Q: What are the target and the starting binder?

A: The target is PTS glucose transporter subunit IIA from Lactobacillus, possibly one domain of it: MMNLFKKLLNKSNSLDIKNNEIITPLAGKIVNLETVSDPLFAQQIMGKTIAIKTNKISDIVNAPITGKIKALYPTGHAFGIESDSGLEVLVHIGIDTVNAKGKGFKILEHNQGERVKAGTPMVKVDFGKLSKTYDMLVFVVITKNIASKVEFKSLTEVEDNQIISI

The starting minibinder is: MSAFELVVEPVRRAAARLSELGKLFGGNISAEDLFKQFKKLVLEDEYPKLREAIREAVEEARRRREERQ

This is the structural model for those sequences.
């Protein structure tokens, strides 16, 4: 298992990910959306969605695409990146976690408008602490798609930096 | 460039899709239903901006529907 320090040092060793490819922001198991209690995510109202469950008590959530940080919530529970092709991907960490008001989240040295590569560390998350109060599924949402209509692969689990799009 | 920008495009697309499906104007889905869904993504002090973004998205969807008539 790569420790936090190694993940931070690997920021400059970004993957050669094409603009229309999405990688998982963390390793874990893919959860069936039918089991998700929040209809915003379960019904994919914001776009095509996958939900990832980690068994780690702490982990880093990475950028899922290469592009510009379009938004980074000061609470750390969500961020969105827009690629040069116009693909927009939202990562939303947990359900109702805006209400944690930043507790359990640490934004890693990034600002809105900054360019990042897929796999760049974005937010350190204390899943062990937050899961006492919140359902800590991590959602990856295609909030704006491109003409080629990027889709998610049919997977049951994902490993670090795995491509999850087709 | 606030975090609120994450919801603007999804709100606009949701209104357009619901209008195309006949669910928004005269259907069972209201602007308040959209607010209930999207407020989970924004801070409470952003609620007025979210309501305005929804109002604008619904009005744009209405204009496009009327142009097709």

Q: Where do they meet?

A: The binder's first helix lies against target Ala71, Tyr73, Gly80, Leu90 and Thr143, and its second against target Asp38, Leu40, Ile45 and Met46. All structures and changes in binding here are computed, not measured.

Q: What does Met1→Phe do in the first trial?

A: The binder's Met1 forms a backbone hydrogen bond with target Gln112. The replacement is predicted to be harmless. Phenylalanine meets target Leu72, Tyr73, Pro74 and Gln112 to no clear benefit, so the starting design remains the parent sequence.

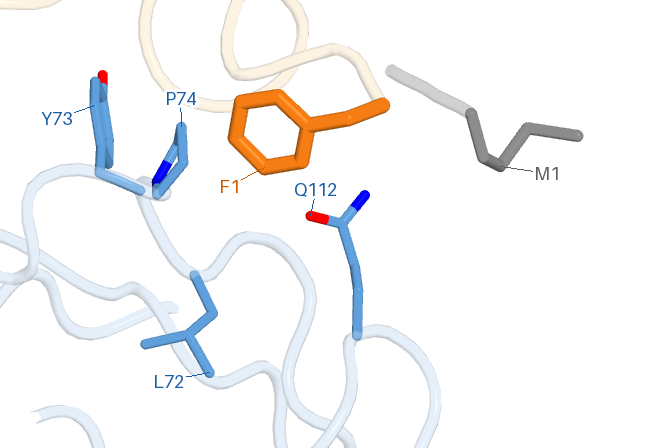
Met1→Phe near target Leu72, Tyr73, Pro74 and Gln112, with the old side chain gray, the new one orange and target residues blue. In every panel, a dashed line is a polar contact in that particular model; the text goes by what most predictions agree on, which may be fewer bonds.

Q: What about Met1→Ser together with Pro10→Arg?

A: Met1 bonds to target Gln112, and Pro10 rests against target Thr143. The pair is predicted to diminish binding sharply. No reliable bound arrangement emerges, and neither replacement can be blamed alone.

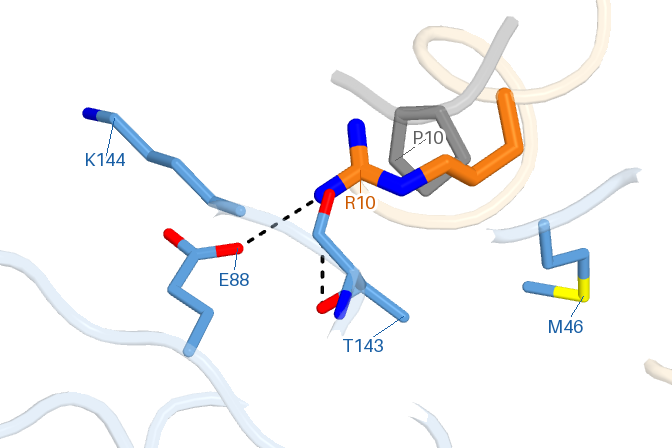
Pro10→Arg near target Met46, Glu88, Thr143 and Lys144.

Q: And Val42→Met?

A: This loop valine only grazes target Val98. The trial scores level with the parent sequence, which stays. Methionine merely brushes target Tyr73 and Val98, probably too peripheral to matter.

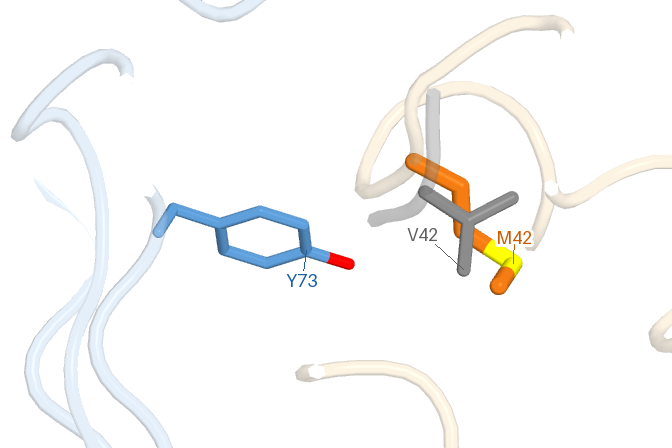
Val42→Met near target Tyr73.

Q: How do Leu6→Phe and Lys23→Arg fare together?

A: Leu6 sits against target Ala71, Tyr73, Gly80 and Leu90, while Lys23 has no lasting contact. The pair is predicted to boost binding greatly and enters the parent sequence. Phe6 spans target Lys70, Ala71, Gly80, Ile81, Glu88 and Leu90, and binder Arg17 and Leu18 now engage target Ile45. Arg23 still makes no stable contact. The ring plausibly fills the space over the tiny Gly80, though this trial cannot separate the replacements.

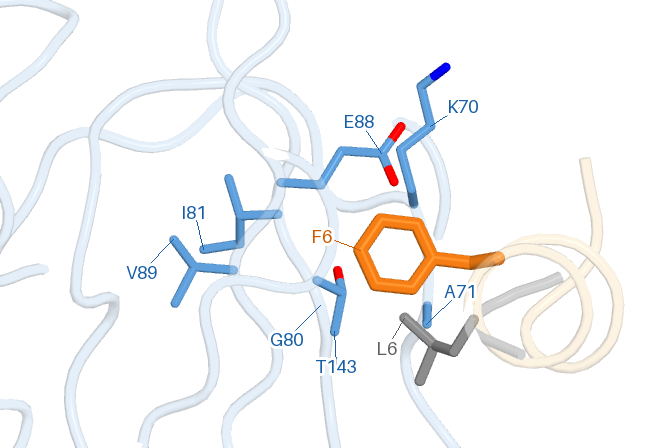
Leu6→Phe among target Lys70, Ala71, Gly80, Ile81 and Glu88.

Q: What happens with Gln37→Leu?

A: Gln37, in the second helix, skims target Asp38, Pro39 and Leu40. The replacement is expected to help and is carried forward. Leucine settles against target Pro39, Leu40 and Ile45, a greasy patch that likely suits it better than a polar amide. Binder Lys40 also gains a salt bridge to target Asp96.

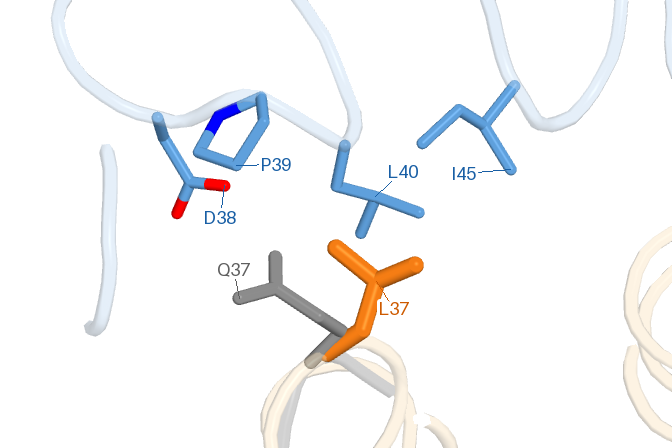
Gln37→Leu beside target Asp38, Pro39, Leu40 and Ile45.

Q: And Leu41→Met?

A: Leu41 touches target Leu40 and Met46, and its backbone hydrogen-bonds to target Tyr73. The replacement is predicted to be very harmful. Methionine keeps all this and adds target His92, while binder Val11 and Ala14 lose target Met46 and Ile45. The local contacts do not explain so large a drop.

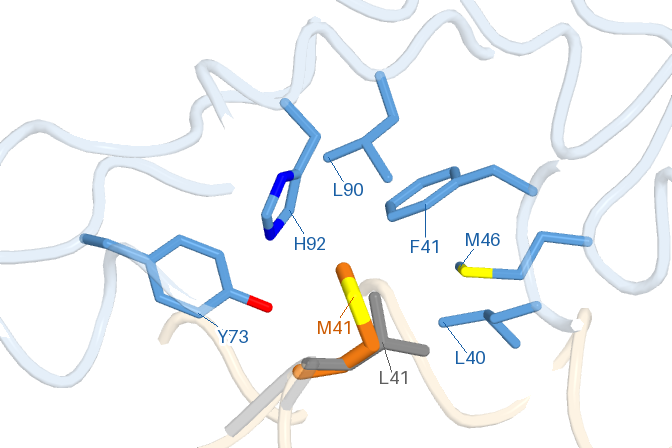
Leu41→Met near target Leu40, Met46, Tyr73 and His92.

Q: What does Ala3→Ile do?

A: Ala3 lies against target Ala71 and Tyr73. This trial scores far below the parent sequence. Isoleucine trades target Ala71 for Leu72, and binder Ala14 and Leu18 lose target Ile45. Branching so near the backbone may nudge the helix out of place.

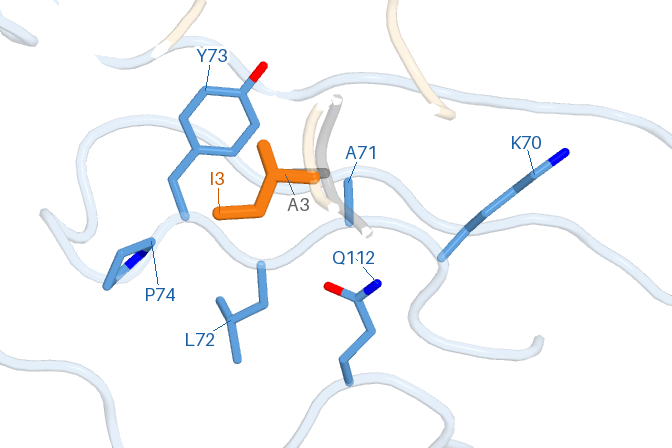
Ala3→Ile near target Ala71, Leu72 and Tyr73.

Q: And Pro10→Tyr?

A: Pro10 now contacts target Met46 and Thr143. The replacement is expected to hurt. Tyrosine additionally reaches target Leu90, but the binder shifts, and its Phe6 leaves target Gly80 and Glu88. The ring is probably too bulky here.

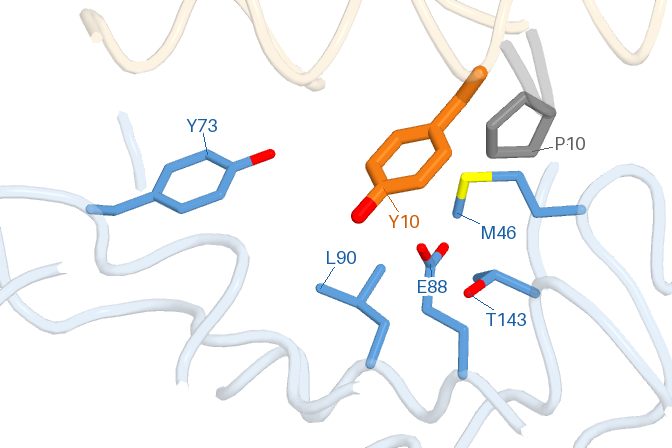
Pro10→Tyr near target Met46, Leu90 and Thr143.

Q: How does Arg13→Tyr fare?

A: Arg13 hydrogen-bonds to the backbone of target Thr143. The replacement is predicted to be harmful. Tyrosine lies against target Met46 and Gly47 instead, and binder Val11, Ala14 and Leu18 lose their hydrophobic contacts. The missing bond may have steadied the helix.

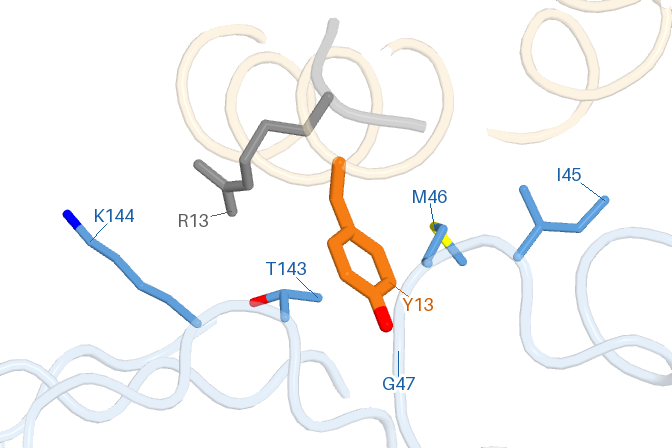
Arg13→Tyr near target Met46, Gly47 and Thr143.

Q: What about Ala3→Arg?

A: Ala3 again starts against target Ala71 and Tyr73. This replacement is predicted to be helpful and joins the parent sequence. Arginine keeps both contacts and binder Val7 gains target Tyr73, although binder Met1 loses its hydrogen bond and Phe6 loses target Val89 and Leu90. Unlike isoleucine, arginine is slender near the backbone, which may let it lie along the aromatic ring.

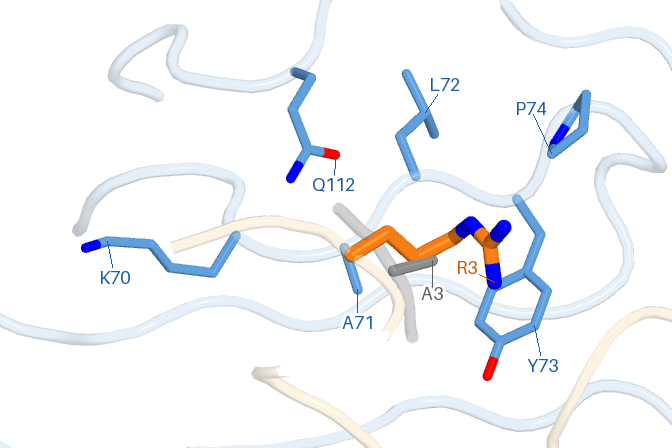
Ala3→Arg near target Ala71 and Tyr73.

Q: And Val11→Trp?

A: Val11 touches target Met46. The replacement is predicted to diminish binding severely. The binder has no dependable placement, perhaps because the large indole cannot fit here.

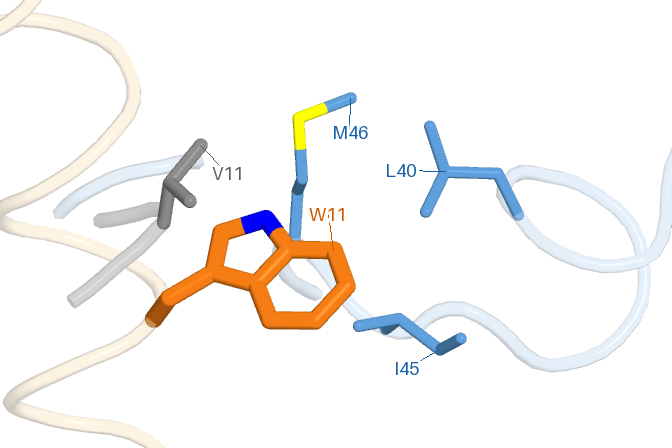
Val11→Trp near target Leu40, Ile45 and Met46.

Q: What do Arg3→Ile and Lys40→Gly do together?

A: Arg3 contacts target Ala71 and Tyr73. Lys40 rests against target Leu40 and forms salt bridges with target Asp38 and Asp96. The pair is expected to hurt badly. Ile3 retains only Tyr73, and Gly40 has no side chain to pair with the aspartates. Either could contribute, since isoleucine has already fared poorly and glycine tends to loosen helices.

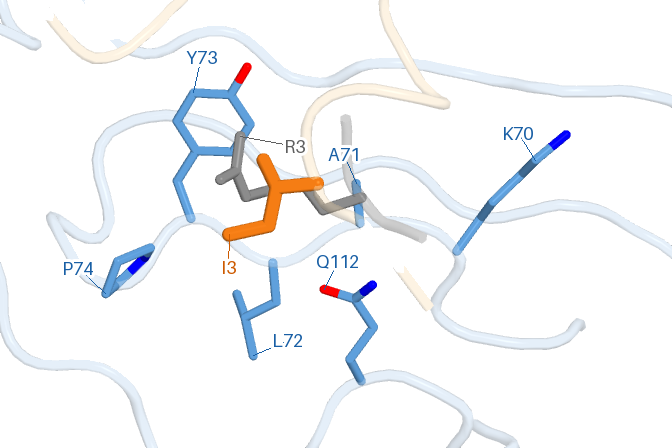
Arg3→Ile near target Ala71 and Tyr73.

Q: And Phe6→Asn?

A: Phe6 covers target Lys70, Ala71, Gly80 and Glu88. The trial scores far below the parent sequence. Asparagine holds only target Lys70, with a hydrogen bond to its backbone, which apparently cannot make up for the ring's broad nonpolar surface.

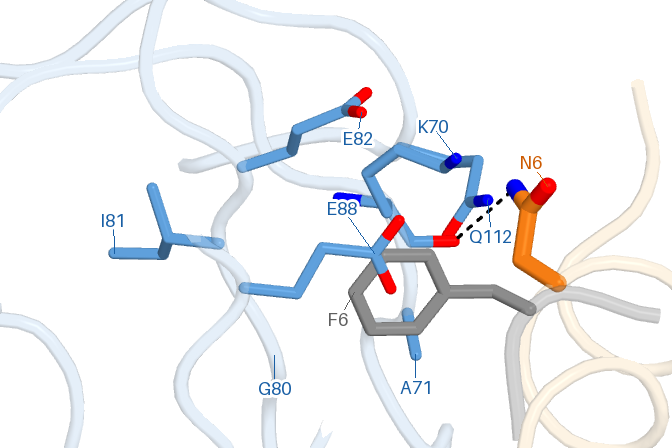
Phe6→Asn near target Lys70, Ala71, Gly80 and Glu88.

Q: What does Leu41→Met do in the present parent sequence?

A: Leu41 still touches target Leu40 and Met46 and bonds to target Tyr73. This time the replacement is predicted to be harmless, though it is not kept. Methionine swaps Met46 for His92 and retains the rest. The parent sequence differs from the earlier one only by Ala3→Arg, so the effect may depend on context or reflect uncertainty in the predictions.

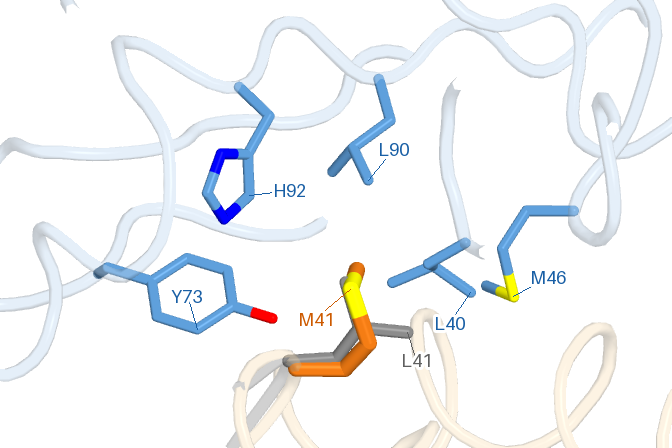
Leu41→Met near target Leu40, Met46, Tyr73 and His92.

Q: And Asp33→Glu?

A: Asp33 has no persistent contact with the target. The trial scores about even with the parent sequence, which stays. Glutamate keeps the charge and likewise remains clear of the interface.

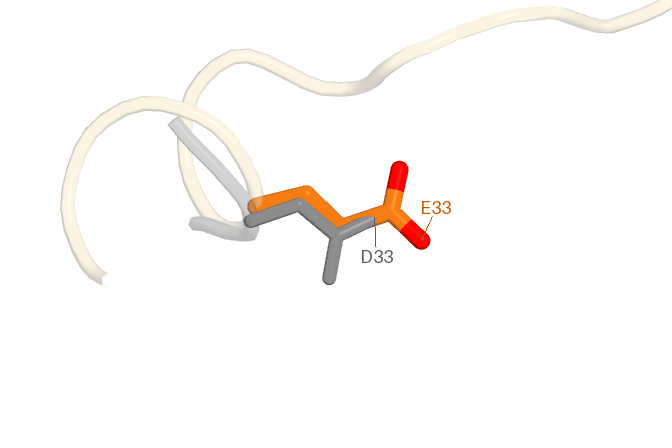
Asp33→Glu, with no target residue near enough to draw.

Q: What about Arg13→Pro?

A: Arg13 still bonds to the backbone of target Thr143. The replacement is predicted to diminish binding. Proline makes no stable contact, and binder Val11, Ala14 and Arg17 lose their partners. As with tyrosine, the lost bond is a likely cause, and proline may also distort the helix.

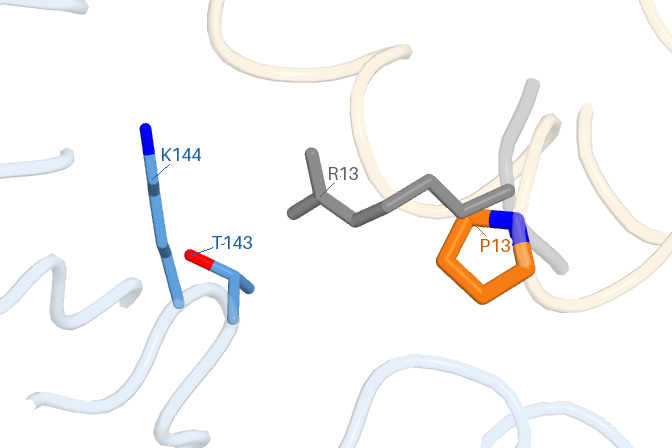
Arg13→Pro near target Thr143 and Lys144.

Q: How do Phe6→His and Phe38→Met fare together?

A: Phe6 covers the patch around target Gly80, and Phe38 lies against target Leu40, Ile45 and Met46. The pair is predicted to be very harmful. His6 touches only target Ala71 and Tyr73, while Met38 just brushes target Leu40 and Met46. Both positions give up nonpolar surface, but their shares of the loss are unknown.

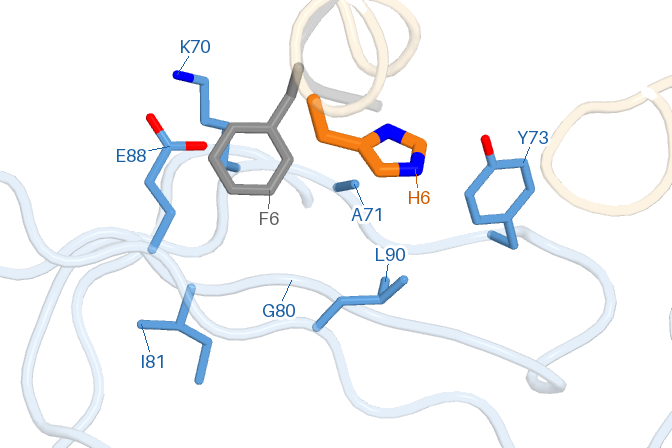
Phe6→His near target Ala71, Tyr73 and Gly80.

Q: Which design comes out best overall?

A: The one carrying Ala3→Arg, Leu6→Phe, Lys23→Arg and Gln37→Leu, which scores far above the start and has a confidently modelled interface: MSRFEFVVEPVRRAAARLSELGRLFGGNISAEDLFKLFKKLVLEDEYPKLREAIREAVEEARRRREERQ

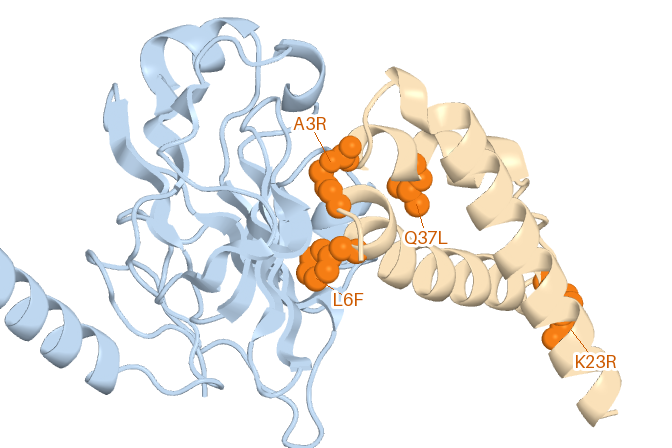
The final complex, with the target pale blue, the binder pale orange and side chains that differ from the start as orange spheres.

Q: What does this target want from a binder?

A: Along the binder's first helix, the predictions favor arginine at position 3 against target Tyr73, phenylalanine at 6 over target Gly80, compact residues at 10 and 11 beside target Met46, and arginine at 13 bonding to the backbone of target Thr143.

Along the second helix, they favor leucine at 37 on the patch around target Leu40 and Ile45. They also support keeping Phe38 and Leu41 there and Lys40 by the target's aspartates, though that evidence comes from paired replacements or conflicting results.

They disfavor isoleucine at 3, a small polar residue at 6, large rings at 10 and 11, and tyrosine or proline at 13. Extra contact at one position is a poor guide when the rest of the helix loses its fit.